The target was a bacterial anti-sigma factor antagonist.

Target sequence: MEIKLETINNITILNVEGDIFAEDSMKLKDALDKLFQSNKIKVILNLDKTNVISSVGLGVILAALIKFRKYSGDICLCLVKDFVKKVLKTTKVDNIVEAYENVAAAVEALS

Starting nanobody, numbered sequentially along the chain: QVQLQESGGGLVQAGGSLRLSCAASGNISSIYYMGWYRQAPGKEREFVAAISDDGNAYYADSVKGRFTISRDNAKNTVYLQMNSLKPEDTAVYYCASLLYDYWGQGTQVTVSS

Predicted starting complex, target first:
């Protein structure tokens, strides 16, 4: 799994390239921690290349989201594939994290 | 904890078929989302297919239409029917519990031209 960053105004986009398993979750956690430490706390996770996310990966996202929201930030998703949508719904994470059709919609929502 | 055991791998000519099996034992909540990954030498592990406990199936574009994932919940077993095999399908195939990161030992599939 690789992560490529983009910035639009004060919003950071994490373009996740690959699936998010336990071995990948530390890379995601480190990226989110660095953004938090830099006060870059409006974040979009672009999941257009992610077929699977594990419970550890979901936990990393939720822990970061709670922390970001405590400091008036937010984390949202975009371009979520069908299997990941199923996992988000079954785990009820979709009640906590917003997902958008595309990057532009996610940027507008965080603006 | 979950134990996963793959079987059914082997050598097959291009255009042929194989059926992989993955028997799961242990915590039933850990097998709600099952799937197959593959890894060719020198390449990263690649998603092949996933199946939910209600039988909905999901496929990588490279295998869609050729591979079929299914499950038998009474036997806690997941299957991968691989048709129209190509040399590029040559890999070690891993069964996985996708939500909890449990992995089998892998089974080798070799497709000769």
């Amino acid at each position: 799994m690789e992560i490529k960053l983009e910035t639009i105004n004060n919003i950071t986009i994490l373009n996740v390239e690959g699936d998010i398993f336990a071995e990948d979750s530390m890379k995601l956690k480190d990226a989110l921690d660095k953004l938090f430490q830099s006060n870059k706390i409006k974040v979009i996770l672009n999941l257009d290349k992610t077929n699977v996310i594990s419970s550890v990966g979901l936990g990393v996202i939720l822990a970061a989201l709670i922390k970001f929201r405590k400091y008036s930030g937010d984390i949202c998703l975009c371009l979520v594939k069908d299997f990941v949508k199923k996992v988000l719904k079954t785990t009820k994470v979709d009640n906590i994290v917003e997902a958008y059709e595309n990057v532009a919609a996610a940027v507008e929502a965080l603006s | 904890q979950v134990q996963l055991q793959e079987s059914g791998g082997g050598l097959v000519q291009a255009g042929g078929s194989l059926r992989l099996s993955c028997a799961a034992s242990g915590n039933i909540s850990s097998i709600y989302y099952m799937g197959w990954y593959r890894q060719a030498p020198g390449k990263e592990r690649e998603f092949v297919a996933a199946i939910s406990d209600d039988g909905n199936a999901y496929y990588a574009d490279s295998v869609k239409g050729r591979f079929t994932i299914s499950r038998d919940n009474a036997k806690n077993t997941v299957y991968l029917q691989m048709n129209s095999l190509k040399p590029e399908d040559t890999a070690v195939y891993y069964c996985a519990s996708l939500l909890y990161d449990y992995w089998g030992q892998g089974t080798q599939v070799t497709v000769s031209s």

All structures and effects on binding described here were computed, and none was measured in an experiment.

The first candidate carried arginine in place of the nanobody's Tyr33 (CDR1), with aspartate in place of Ala50 and histidine in place of Tyr58 (both CDR2). All three original residues touched the target's Phe83. Tyr33 also met Val87 and hydrogen-bonded to Thr90, while Tyr58 reached Asp82. Predicted binding was much weaker, so the starting design remained the baseline. No reliable pose emerged, perhaps because charged groups suited the nonpolar surroundings of Phe83 poorly.

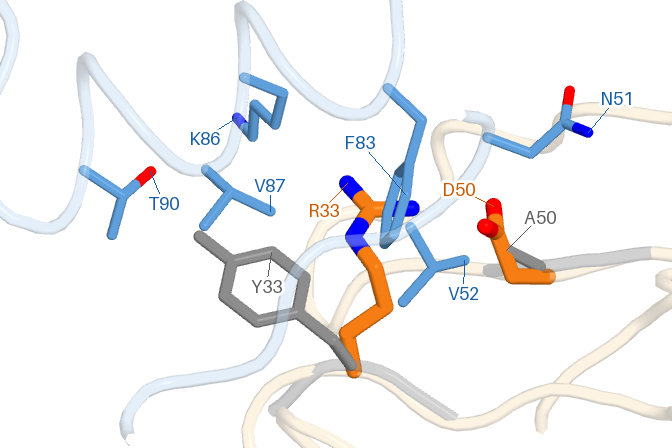
Arginine at 33 and aspartate at 50, overlaid on the baseline pose near Phe83, Val87 and Thr90, with old side chains gray, new ones orange and target residues blue. Dashes in these pictures mark polar contacts in a single prediction; some don't hold up in repeat predictions, and the text doesn't count them.

The next candidate had glycine, asparagine and phenylalanine in place of Leu98, Leu99 and Tyr100 in CDR3. Leu98 had rested against the target's Val52 and Phe83. The other two touched its Ser55, which Leu99 also held through backbone hydrogen bonds. These edits were expected to reduce affinity sharply. The complex could not be modelled with confidence, and losing two leucines may have removed too much hydrophobic surface.

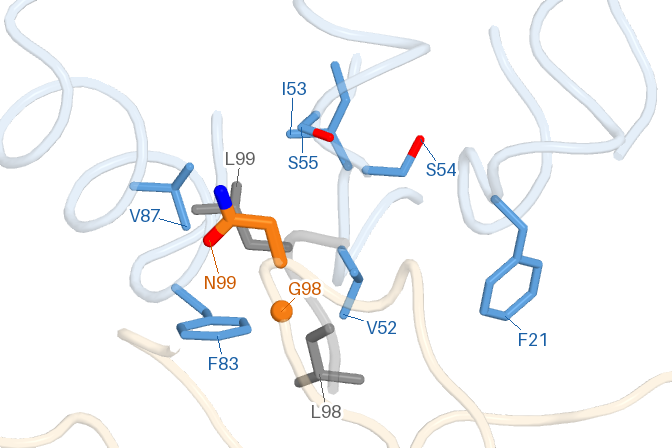
Glycine at 98 and asparagine at 99, near the target's Val52, Ser55 and Phe83.

Another CDR3 candidate combined tyrosine in place of Leu98, glycine in place of Tyr100 and serine in place of Asp101. Besides the contacts at 98 and 100, this involved an aspartate that touched the target's Phe21 and Ala22 and hydrogen-bonded to Ser54 and the Ala22 backbone. The candidate was predicted to bind far more weakly. Its pose was uncertain, though serine may have been too short to reach the aspartate's partners.

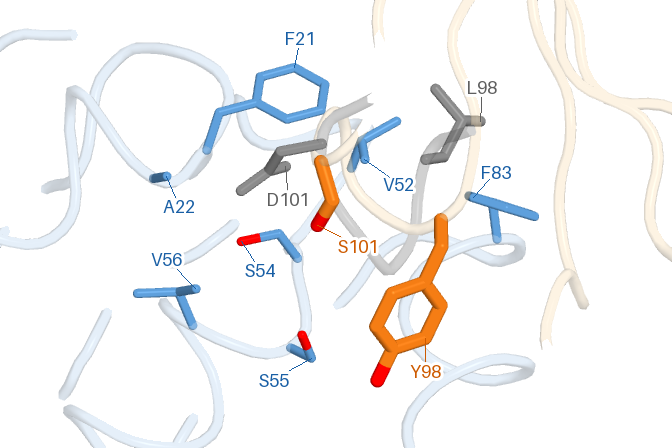
Tyrosine at 98 and serine at 101, overlaid on the baseline pose near the target's Phe21, Ala22, Val52 and Ser54.

Leucine in place of Ala50 was then tried alone, enlarging a side chain that lay against the target's Phe83. Expected affinity fell steeply, and no dependable pose was found. Since leucine is also nonpolar, the likely problem was a lack of room.

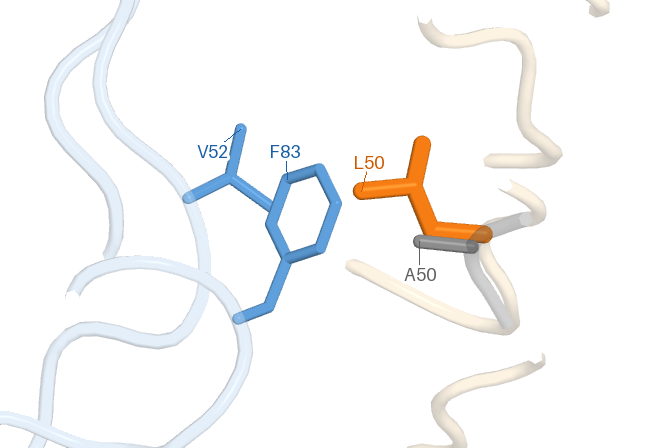
Leucine at 50 beside the target's Val52 and Phe83.

Isoleucine in place of Ala50 came with asparagine in place of Tyr100 and phenylalanine in place of Asp101. The old residues had contacted the target at Phe83, at Ser55, and at Phe21, Ala22 and Ser54, respectively. Much weaker binding was predicted, without a clear pose. Isoleucine could have crowded Phe83, and phenylalanine could not make the aspartate's hydrogen bonds, but these effects were inseparable.

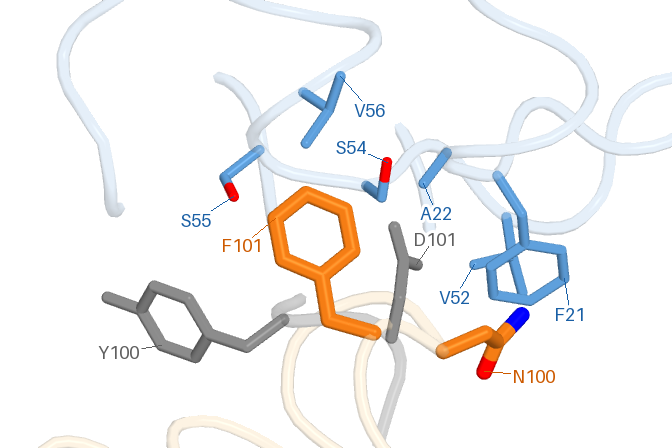
Asparagine at 100 and phenylalanine at 101, overlaid on the baseline pose near the target's Phe21, Ala22, Ser54 and Ser55.

Glutamate in place of Asp101 lengthened the acidic side chain facing the target's Phe21, Ala22 and Ser54 by one methylene group. This candidate was predicted to bind far more tightly and became the baseline. Glu101 kept both hydrogen bonds and the existing packing while also settling against Ser54. Elsewhere, the nanobody's Leu99 gained contact with Ser54, and its Tyr58 with the target's Lys86. The extra reach probably let the carboxylate hold its partners while the surrounding surfaces fitted together more closely.

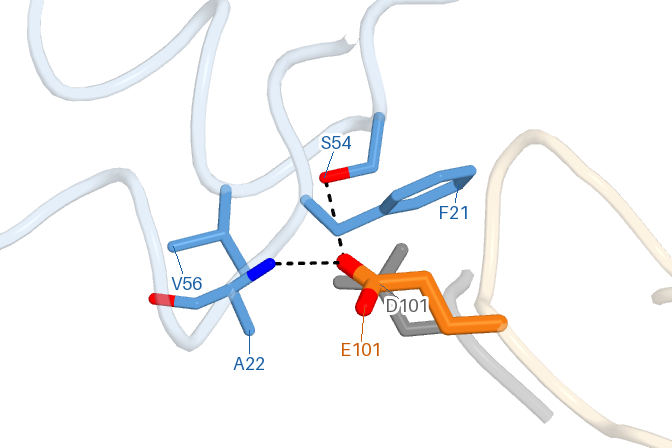
Glutamate at 101 with the target's Phe21, Ala22 and Ser54.

On this baseline, a candidate paired phenylalanine in place of Tyr58 with glutamine in place of Leu99. The tyrosine had touched the target's Asp82, Phe83 and Lys86, and the leucine its Ser54 and Ser55. The pair was expected to reduce affinity greatly. With no trustworthy pose, either the missing hydroxyl or the newly polar side chain could have been responsible.

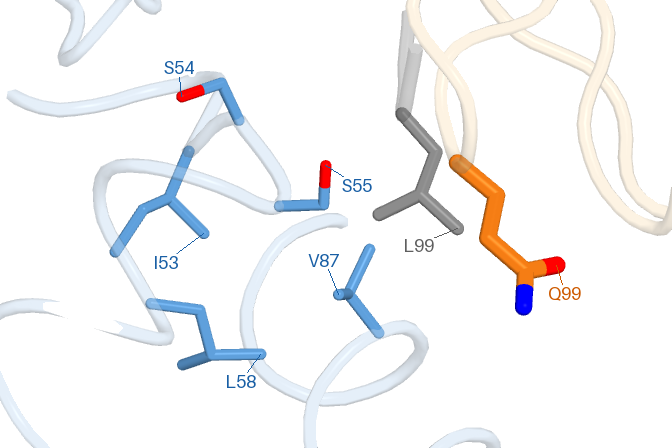
Glutamine at 99 near the target's Ser54, Ser55, Leu58 and Val87.

Edits in all three loops followed: lysine in place of Tyr32, asparagine in place of Asp54 and tryptophan in place of Leu98. Tyr32 had only grazed the target's Thr90, whereas Asp54 formed a salt bridge with Lys86 and Leu98 lay against Val52 and Phe83. Predicted binding was far weaker, and the pose was unresolved. Neutral asparagine could not preserve the salt bridge, and tryptophan may have been too bulky.

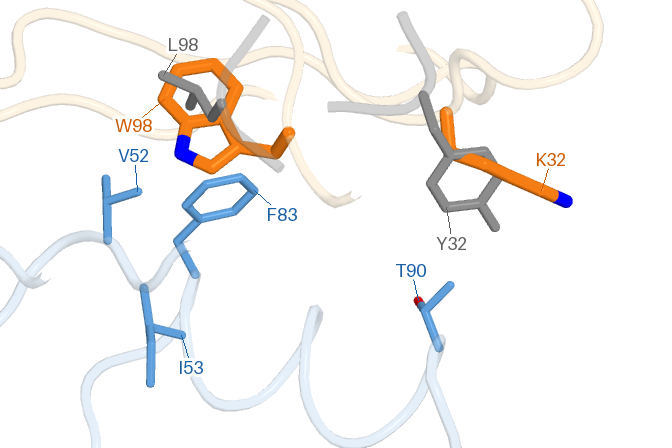
Lysine at 32 and tryptophan at 98, with the target's Val52, Phe83 and Thr90.

Tryptophan in place of Tyr33 enlarged the ring that lay on the target's Phe83 and Val87 and hydrogen-bonded to Thr90. The candidate was predicted to bind much more weakly. Trp33 touched Phe83, Val87, Thr90 and Thr91, although the hydrogen bond disappeared. The nanobody's Tyr37 also lost its packing against the target's Asp19, and Leu99 its contact with Ser54. The larger ring may have gained local contact at the cost of the fit elsewhere.

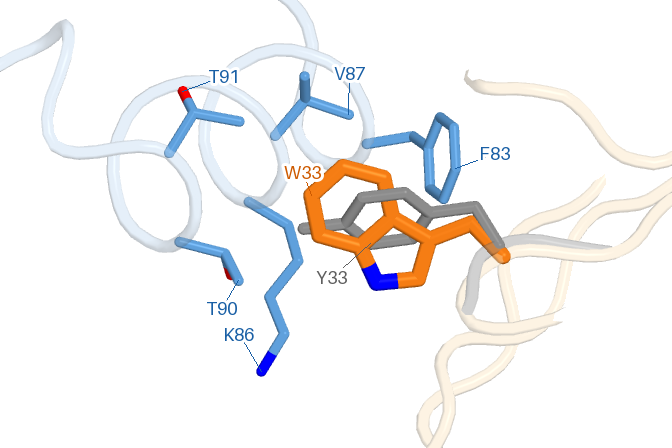
Tryptophan at 33 against the target's Phe83, Val87, Thr90 and Thr91.

The next candidate carried methionine in place of Tyr33, isoleucine in place of Tyr58 and leucine in place of Glu101. Both tyrosines had flanked the target's Phe83, and the glutamate had hydrogen-bonded to its Ala22 and Ser54. A large drop in affinity was predicted, with no convincing pose. Hydrophobicity alone apparently could not replace two flat rings and a carboxylate.

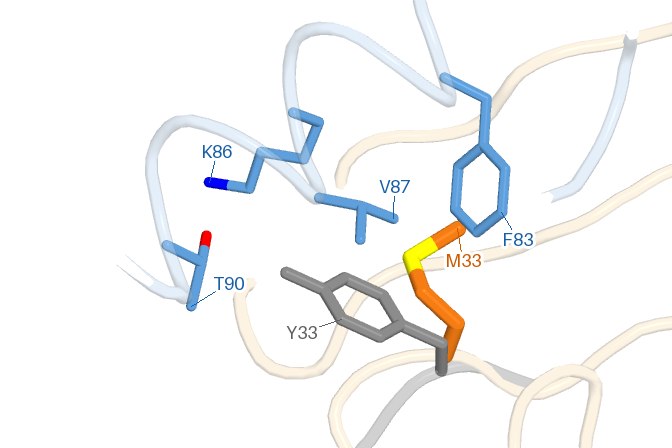
Methionine at 33, overlaid on the baseline pose near the target's Phe83, Lys86, Val87 and Thr90.

Phenylalanine in place of both Tyr33 and Tyr100 removed two hydroxyl groups. Tyr33 had been hydrogen-bonded to the target's Thr90, while Tyr100 simply rested on Ser55. These edits were expected to enhance affinity, and both entered the baseline. Phe33 gave up the hydrogen bond but packed against Phe83, Lys86, Val87 and Thr90. Phe100 stayed on Ser55, and the nanobody's Leu99 exchanged its contact with Ser54 for one with Thr91. A plain ring may have fitted the target's helix better at 33, although neither edit was tested alone.

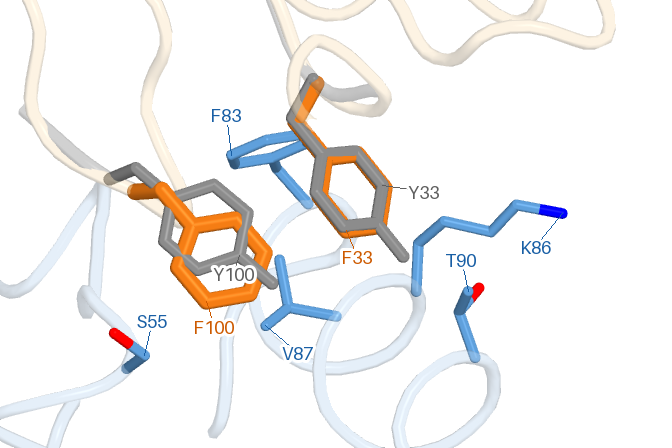
Phenylalanines at 33 and 100 with the target's Ser55, Phe83, Lys86, Val87 and Thr90.

Methionine in place of Asp54 and asparagine in place of Leu98 then altered the residues contacting the target's Lys86 and its Val52 and Phe83, respectively. This candidate was predicted to bind far more weakly and could not be placed reliably. Each edit plausibly mismatched its surroundings, one removing the charge opposite a lysine and the other bringing an amide to a hydrophobic patch.

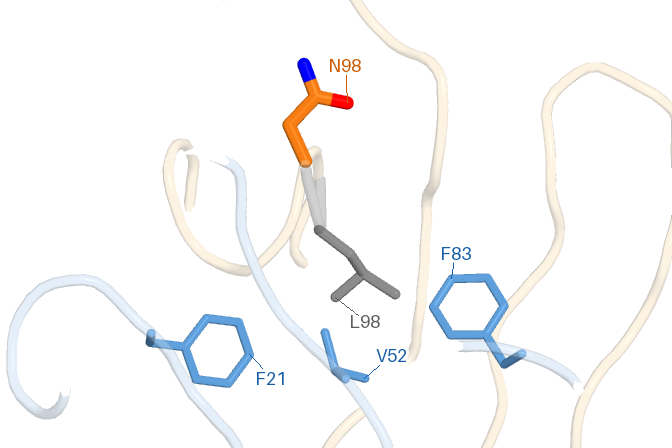
Asparagine at 98, overlaid on the baseline pose near the target's Phe21, Val52 and Phe83.

Isoleucine in place of Phe33 changed only the side chain covering the target's Phe83, Lys86, Val87 and Thr90. Expected affinity declined sharply, and the pose became uncertain. A shorter, branched side chain probably could not span the surface that the ring had covered.

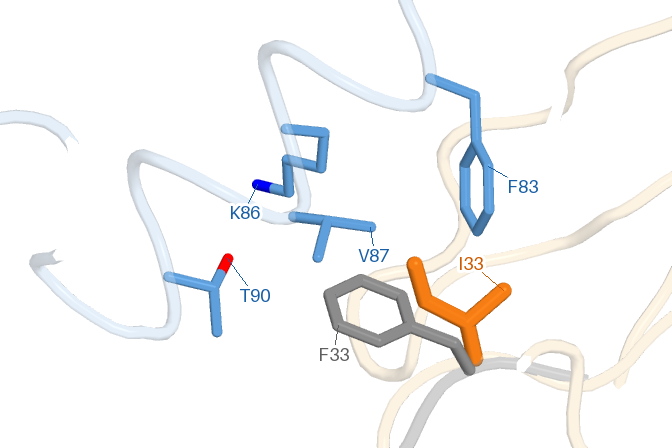
Isoleucine at 33, overlaid on the baseline pose near the target's Phe83, Lys86, Val87 and Thr90.

Another candidate had alanine in place of Ser30 and isoleucine in place of Tyr32 in CDR1, plus aspartate in place of Asn56 in CDR2. The first two residues had no persistent target contact, and Asn56 only brushed the target's Lys86. Tighter binding was predicted, so all three edits were carried forward. Ala30 still made no steady contact and Ile32 lightly touched Thr90, but Asp56 packed against Lys86 and formed a salt bridge with it. A second carboxylate beside that lysine was the likeliest explanation, though its contribution was not isolated.

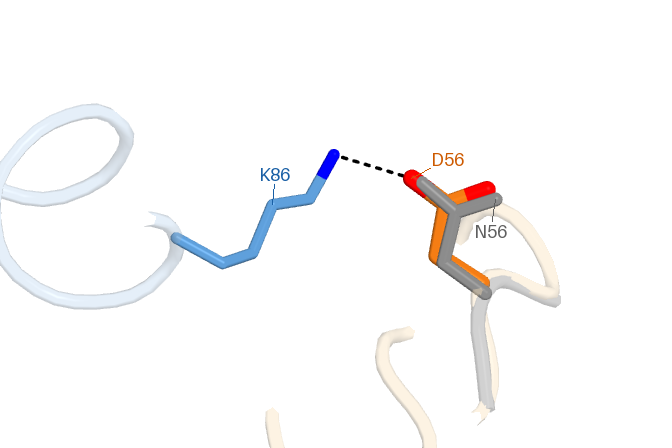
Aspartate at 56 beside the target's Lys86.

Proline in place of Leu99 changed a residue that touched the target's Ser55 and Thr91 and made backbone hydrogen bonds to Ser55. The edit was expected to reduce affinity greatly. Pro99 retained those contacts, and the nanobody even gained a salt bridge from Arg45 to the target's Glu23, along with packing of Ile32 on Thr90 and Phe47 on Phe83. However, its framework residue Tyr37 lost both its hydrogen bond and its packing with the target's Asp19. The contacts did not fully explain the result, but the rigid proline may have shifted how the nanobody sat.

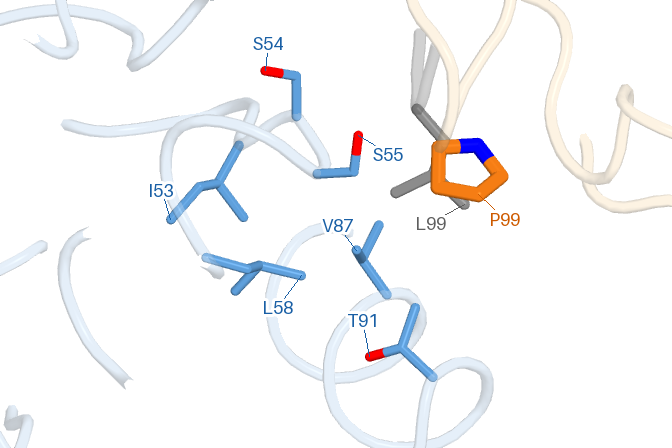
Proline at 99 near the target's Ser54, Ser55 and Thr91.

A CDR2 candidate combined glutamine in place of both Ser52 and Asp56 with lysine in place of Tyr58. Ser52 had barely reached the target's Lys86, Asp56 had paired with its charge, and Tyr58 had touched Asp82, Phe83 and Lys86. Predicted binding was much weaker, with no credible pose. Removing an acid while adding a positive charge near Lys86 was probably unfavorable, as was losing the ring beside Phe83.

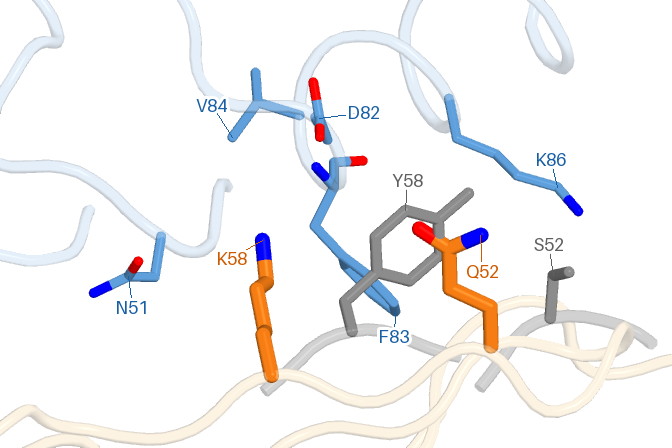
Glutamine at 52 and lysine at 58, near the target's Asp82, Phe83 and Lys86.

The best design overall therefore carried Ala30, Ile32, Phe33, Asp56, Phe100 and Glu101. It had a confidently modelled interface and was predicted to bind far more tightly than the starting nanobody.

Final sequence: QVQLQESGGGLVQAGGSLRLSCAASGNISAIIFMGWYRQAPGKEREFVAAISDDGDAYYADSVKGRFTISRDNAKNTVYLQMNSLKPEDTAVYYCASLLFEYWGQGTQVTVSS

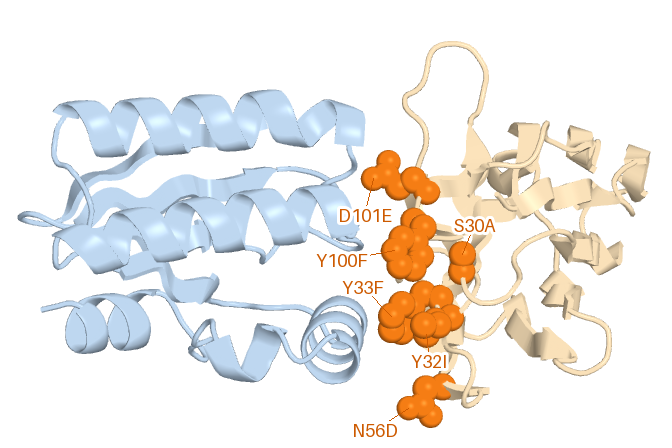
The final complex, with the target pale blue, the nanobody pale orange and the side chains that differ from the start as orange spheres.

Against this target, the predictions favored closely fitted packing around its Phe83, supplied by the nanobody's Phe33, Ala50, Tyr58 and Leu98. Position 33 did best with a single aromatic ring and position 50 with a small side chain. Every candidate that replaced Tyr58 or Leu98 fared poorly, although each also carried other edits.

Around that core, the predictions favored acidic side chains: aspartates at 54 and 56 opposite the target's Lys86, and glutamate at 101 for hydrogen bonds to its Ala22 and Ser54. Leu99 and an aromatic ring at 100 met the target's Ser55. The unedited framework residues Tyr37, Phe47 and Trp103 completed the interface across the target's Asp19, Phe21, Asn51 and Val52.

The predictions argued most directly against tryptophan or isoleucine at 33, leucine at 50 and proline at 99. Less directly, they discouraged removing the acids or bringing charged and polar groups against Phe83. New contacts were not enough in themselves, since the tryptophan at 33 and the proline at 99 both added some while loosening Tyr37's hold on the target's Asp19.